Researcher: On this target, a DUF1398 domain-containing protein from Thiotrichales, one residue catches my eye first: a glutamate on a strand, followed directly by a tyrosine and a phenylalanine near the end of the chain. It is an acid with aromatic neighbours, so a binder has to satisfy both charge and grease. We start from an antibody Fv, with HC for the heavy chain and LC for the light chain.

Target sequence: MDQTLIQQVSNATLAGTMSFPEVVGHLLKAGVDFYYVDYLTRQKTFYHHTDESVTTTIHYVDLPSVPAQLDKVNLKAIILDSQVNHQTYEAFTRRAMQAGTVGYFAFLTGRRVVYWGRDGESHIEYFPD

Starting design, HC and LC: VH: QVQLVQSGGGVVQPGRSLKLSCLASGYEDDFLGINWVKQRPGRGLEWIGRIIMVNGQTHYNQDFKDRFTISRDKSKNTLYLQMNSLRPEDTAVYYCARFKFFAFQDWGQGTLVTVSS VL: DIQMTQSPSTLSASVGDRVTITCKASENIGFYLSWYQQKPGKAPKLLIYGALISRTGVPSRFSGSGSGTDFTLTISSLQPDDFATYYCGQDSKRNFTFGQGTKVEVK

Numbering runs sequentially along each chain as shown. That glutamate is target E125. What faces it?

Modeller: HC K100, in CDR-H3, which forms a salt bridge with it. Beside K100, HC F101 lies against target F20, Y126, F127 and P128, and HC F102 covers F20, P21, Q83 and H86. HC F31, in CDR-H1, sits over V73, K76 and A77. The light chain covers the other side, around target E22, V24 and P128. Every structure and every outcome here is computed from models of the interface; none of it has been measured in an experiment.

Researcher: Let's begin in CDR-L2 with a double change, LC I53F and LC S54R. I53 rests against target P21 and V24, while S54 only grazes R111. What happens?

Modeller: Computed binding goes down, so the starting design remains the running best. Neither new side chain settles into a position the model is sure of. Phenylalanine is bulkier than isoleucine and may crowd the spot by P21 and V24, but that is an inference, and the pair can't be separated here.

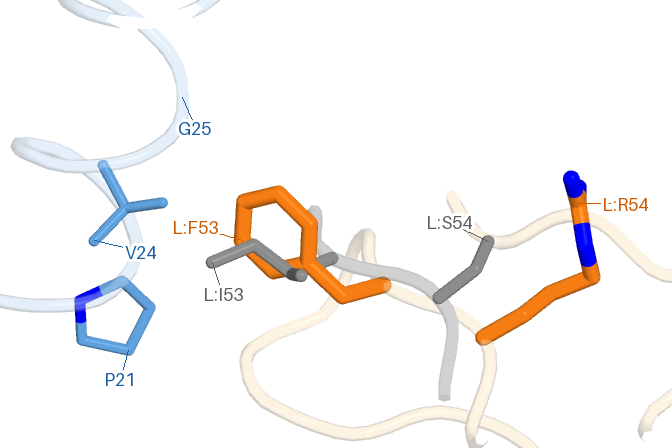
LC I53F and S54R, with the old side chains in gray, the new ones in orange and target residues P21, V24 and G25 in blue. Throughout, dashed lines are the polar contacts of just the one model drawn; only those that persist from model to model count as bonds in the text.

Researcher: Now LC I53L alone, at that same contact with P21 and V24. Isoleucine and leucine are the same size and equally greasy; only the branching differs.

Modeller: Even so, computed binding goes up by a large margin, and L53 is carried forward in the running best. The listed contacts are the same as before, P21 and V24, so they don't explain the gain. Leucine's different shape may simply suit this hydrophobic spot better.

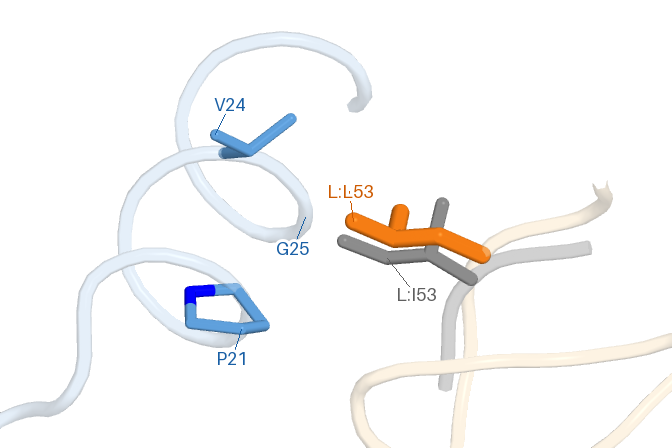
LC I53L beside target residues P21, V24 and G25.

Researcher: Back to the glutamate. HC K100Y replaces the lysine that makes the salt bridge with E125. Tyrosine can still hydrogen-bond, but it carries no charge.

Modeller: This variant takes computed binding down, and K100 stays. Y100 does hydrogen-bond to E125 and lies against it. The probable cost is the lost charge pairing: a neutral hydroxyl is usually a weaker partner for an acid than a lysine is. One thing moves the other way, since HC D29, another acid, no longer sits close to E125.

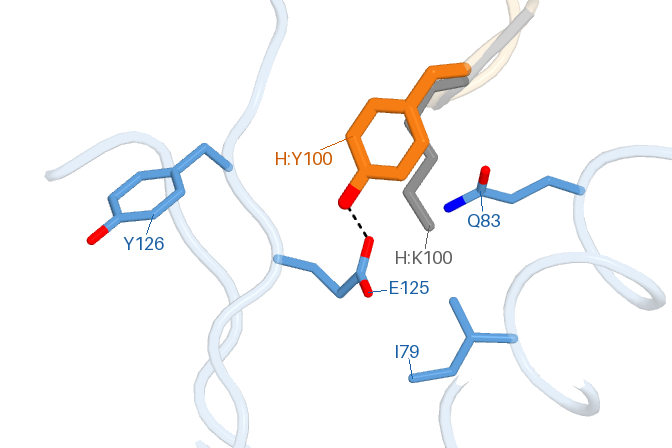
HC K100Y with target residues I79, Q83, E125 and Y126.

Researcher: Next is LC S54K, on the L53 background. In the running best, the backbone of S54 hydrogen-bonds to target R111.

Modeller: Computed binding holds about level, and the change is not kept. K54 loses that hydrogen bond and merely brushes R111. Lysine and arginine are both positive, so the new side chain probably finds no attraction there to exploit.

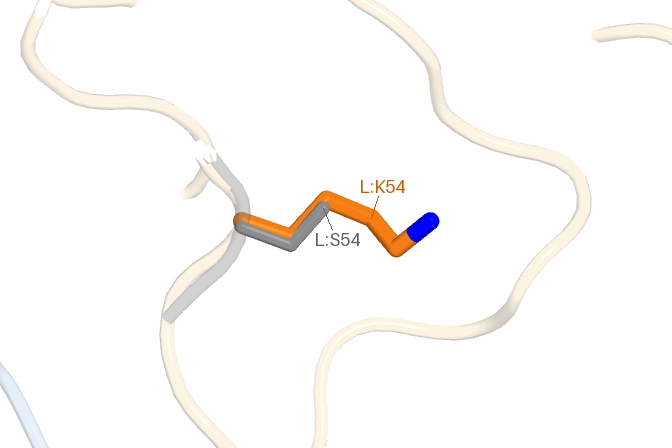
LC S54K, where no target residue is close enough to be drawn.

Researcher: Then two light-chain changes together, LC F31G in CDR-L1 and LC R94Y in CDR-L3. F31 lies against target E22. R94 hydrogen-bonds to N85 in the starting design but has no steady target contact in the running best.

Modeller: Computed binding goes up, and both changes join the running best. The backbone of G31 now hydrogen-bonds to E22, and so does the side chain of LC S67, while LC Y49 reaches P21. Y94 has no steady contact of its own. HC F99 loses V84, and HC F101 loses its touch on E125. Taking a bulky, greasy ring away from an acid may let polar groups reach it, though no variant tells us how much either change contributes.

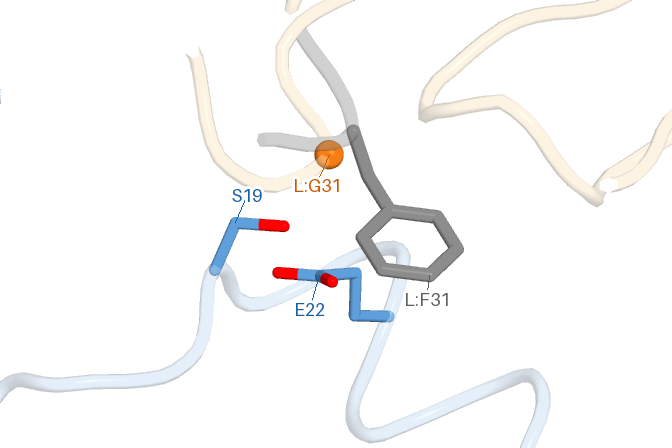
LC F31G near target residues S19 and E22.

Researcher: What about adding a charge at that glycine? This variant pairs LC G31D with HC R50H. G31 gives E22 its backbone hydrogen bond, and R50, in CDR-H2, skims V84 and N85.

Modeller: Computed binding goes down, and neither change is kept. D31 hydrogen-bonds to S19 and to the backbone of E22, yet its negative charge also sits near E22's own, and that repulsion is a plausible cost. H50 has no steady target contact. Around them, V84 gains contacts from HC F99, LC K93 and LC Y94, while Y49 loses P21, S67 loses E22 and HC F102 loses H86. With two changes at once, the blame can't be assigned.

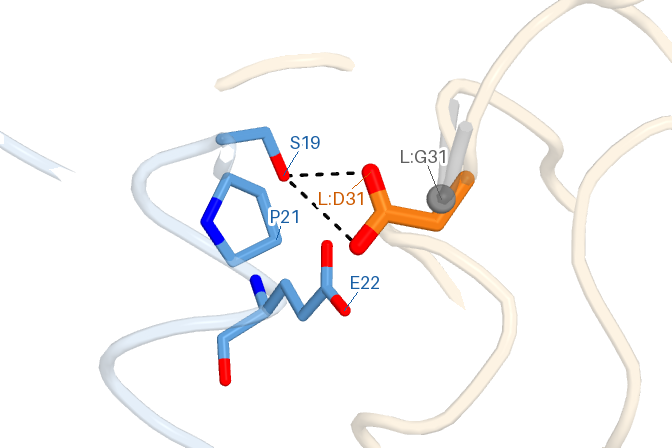
LC G31D with target residues S19, P21 and E22.

Researcher: Now the heavy-chain aromatics: HC F31N and HC F102G together. In the running best F31 covers V73, K76, A77 and L80, and F102 covers F20, P21, Q83 and H86.

Modeller: Computed binding goes down sharply, and both phenylalanines stay. The model can't place N31 or G102 with any confidence. The likely reason is the loss of two large hydrophobic surfaces, but this variant doesn't say which matters more.

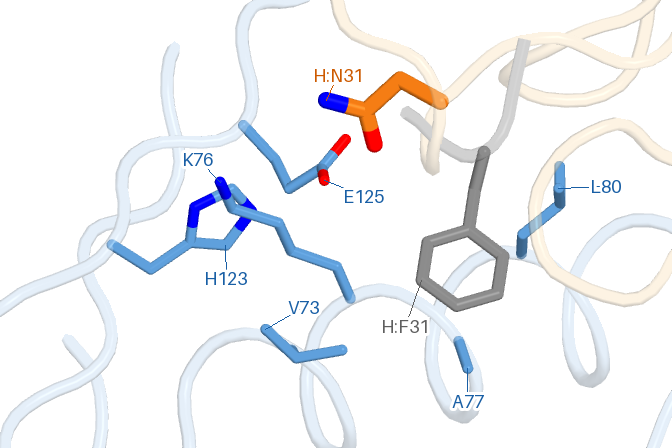
HC F31N with target residues V73, K76, A77, L80, H123 and E125.

Researcher: The third phenylalanine, then. HC F101K puts a second lysine near E125. F101 sits among F20, Y126, F127 and P128, and its backbone hydrogen-bonds to Q83.

Modeller: Again computed binding goes down by a large margin, so F101 stays. K101 keeps the backbone hydrogen bond and some contact with P128, and it forms a salt bridge with E125. But K100 loses its own salt bridge, so the acid has swapped one partner for another. Contact with F20, Y126 and F127 is gone, and a charged chain is probably a poor substitute for an aromatic ring there. New contacts from LC L52 to G25 and from LC D91 to H86 don't make up the difference.

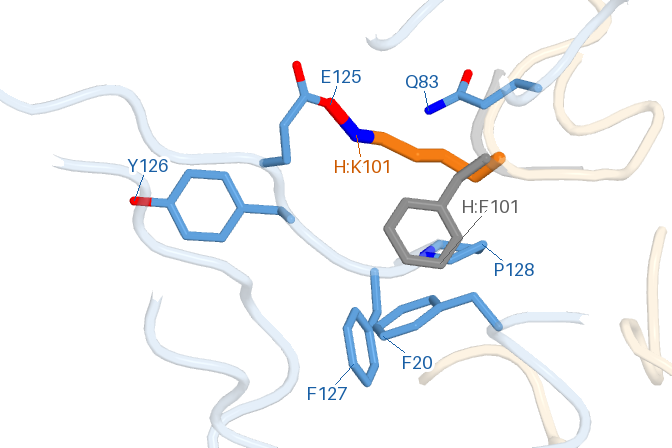
HC F101K with target residues F20, Q83, E125, Y126, F127 and P128.

Researcher: HC L32F is next, in CDR-H1 beside F31. L32 has no steady contact with the target, so does changing it matter?

Modeller: It does: computed binding goes up, and F32 enters the running best. F32 itself only just reaches L80. The other gains are indirect, with HC F99 back on V84, K100 now also against Q83, and LC L52 against E22. A larger aromatic ring may help support its neighbours, but the direct contact is too slight to explain the result.

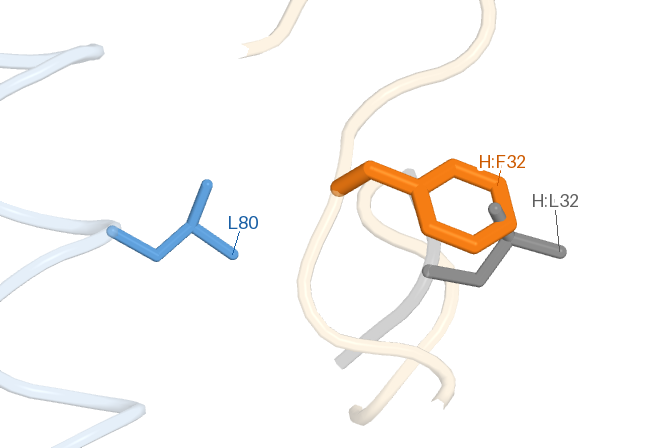
HC L32F near target residue L80.

Researcher: Over to LC G30Y, next door to G31. G30 lightly touches E22, and tyrosine offers far more surface.

Modeller: Computed binding barely moves, so G30 remains. Y30 finds a contact with T17, but elsewhere LC R55 loses D129 and LC T56 loses a hydrogen bond to the backbone of P128. The gain and the losses may roughly cancel.

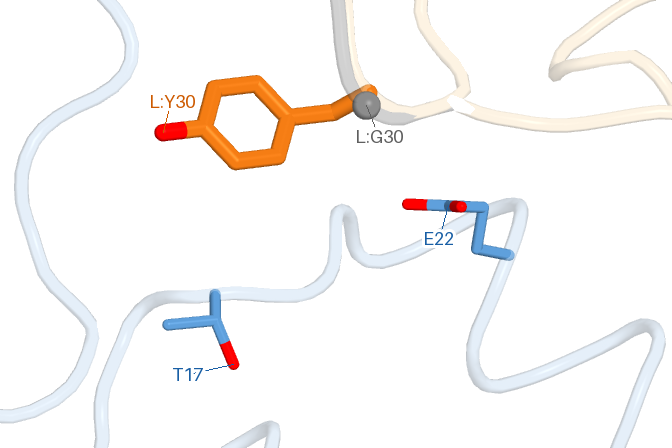
LC G30Y with target residues T17 and E22.

Researcher: And LC G30D at the same position, with the same light touch on E22 to begin with?

Modeller: No real change in computed binding here either, and the glycine is kept. D30 makes only glancing contact with T17 and E22, probably too little for its charge to count for much.

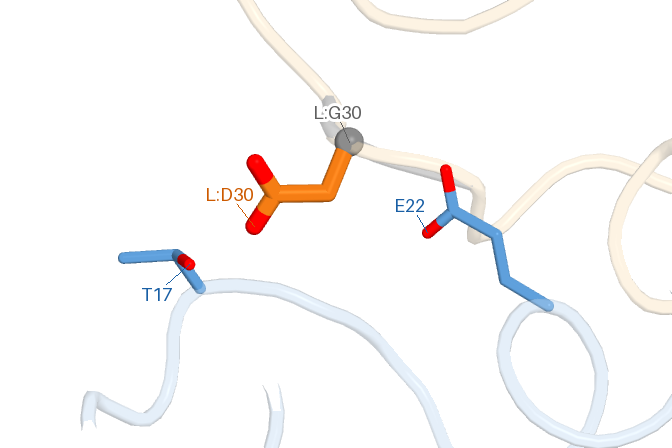
LC G30D with target residues T17 and E22.

Researcher: HC K100Y returns, now on a background with LC L53, G31 and Y94 and HC F32. K100 currently rests against Q83 as well as forming the salt bridge with E125.

Modeller: This time computed binding stays about the same, where the earlier K100Y variant lowered it. The lysine is still retained. Y100 hydrogen-bonds to E125 and also lies against L80 and Q83, and F31 picks up L80, while F99 loses V84. The wider contact may offset the lost charge pairing, so the cost of this change seems to depend on what surrounds it.

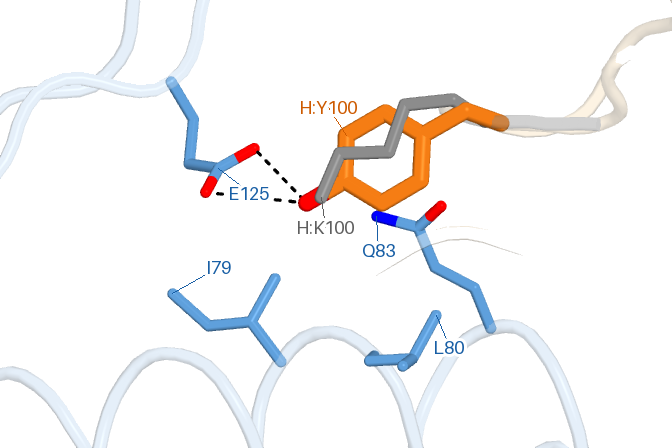
HC K100Y with target residues I79, L80, Q83 and E125.

Researcher: HC F32Y tests the newer aromatic, which just reaches L80. It adds one hydroxyl to the ring.

Modeller: Computed binding is essentially unchanged, and F32 stays. Y32 has the same faint contact with L80. The ring is preserved and the hydroxyl finds no partner on the target, which fits a neutral result.

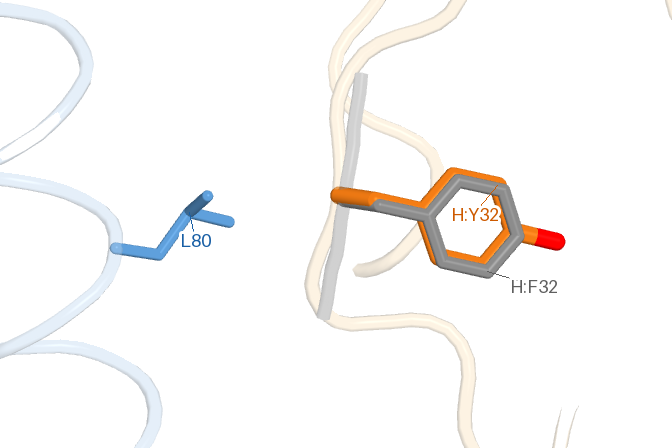
HC F32Y near target residue L80.

Researcher: Now HC F102G by itself, removing the ring that covers F20, P21, Q83 and H86.

Modeller: Computed binding goes down, and F102 is kept. G102 has no steady target contact, F99 loses V84, and LC R55 loses a hydrogen bond to the backbone of D129; F31 gains L80. Glycine has no side chain to fill the space, which probably accounts for much of the drop. This variant shows that F102 matters on its own.

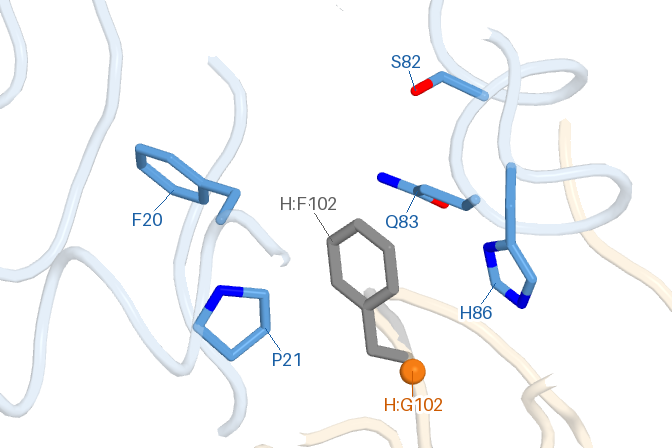
HC F102G with target residues F20, P21, S82, Q83 and H86.

Researcher: One more pair, HC F31N with HC K100Y. F31 covers V73, K76 and A77; K100 holds E125 and rests against Q83.

Modeller: Computed binding goes down sharply, and neither change is adopted. N31 keeps K76 and hydrogen-bonds to E125 but gives up V73 and A77. Y100 hydrogen-bonds to E125 and lies against it, and LC L52 loses E22 and H26. Since K100Y alone is neutral on this same background, most of the loss probably traces to F31N, where a small polar side chain replaces a large hydrophobic one.

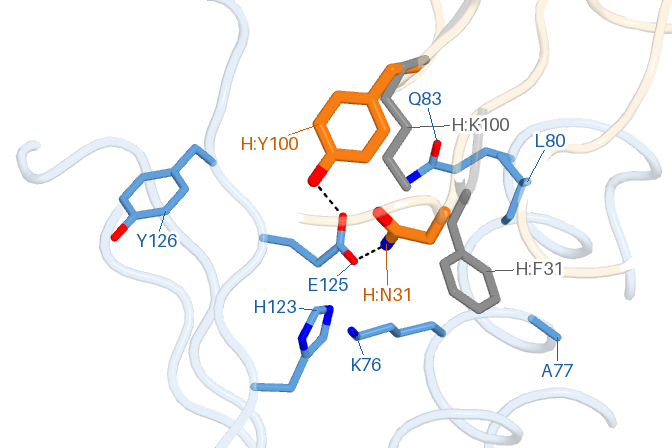
HC F31N and K100Y with target residues K76, A77, L80, Q83, H123, E125 and Y126.

Researcher: So where does the running best end up?

Modeller: It carries four changes from the start: HC L32F and LC F31G, I53L and R94Y. Its computed binding is far above that of the starting design, though whether it binds at all is unknown.

Final design, HC and LC: VH: QVQLVQSGGGVVQPGRSLKLSCLASGYEDDFFGINWVKQRPGRGLEWIGRIIMVNGQTHYNQDFKDRFTISRDKSKNTLYLQMNSLRPEDTAVYYCARFKFFAFQDWGQGTLVTVSS VL: DIQMTQSPSTLSASVGDRVTITCKASENIGGYLSWYQQKPGKAPKLLIYGALLSRTGVPSRFSGSGSGTDFTLTISSLQPDDFATYYCGQDSKYNFTFGQGTKVEVK

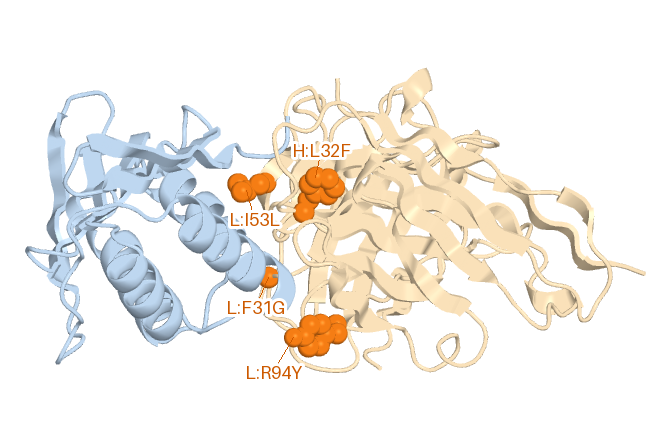
The whole final complex, with the target in pale blue, the binder in pale orange and the side chains that differ from the start as orange spheres.

Researcher: What does this target want from a binder, then?

Modeller: The predictions favor an aromatic core from the heavy chain. F101 belongs among F20, Y126, F127 and P128, and F102 over F20, P21, Q83 and H86; lysine at the first and glycine at the second both cost computed binding. F31 should stay large and hydrophobic over V73, K76 and A77, though asparagine there is only seen alongside other changes. At HC position 32, phenylalanine does better than leucine, and tyrosine does as well as phenylalanine.

E125 wants a polar partner. Lysine at HC position 100 is the safer choice, with tyrosine acceptable only on the later background. A salt bridge to E125 doesn't repay the loss of F101.

On the light chain, leucine at position 53 is strongly favored against P21 and V24, and phenylalanine there looks risky, though it is tested only with S54R. Near E22, a small residue at position 31 that leaves room for hydrogen bonds seems better than a bulky ring or another acid, but both comparisons include a second change. Positions 30 and 54 tolerate the single substitutions tried without gaining from them, so they are unlikely places to look for improvement. Above all, avoid trading buried aromatic contact for a lone polar one.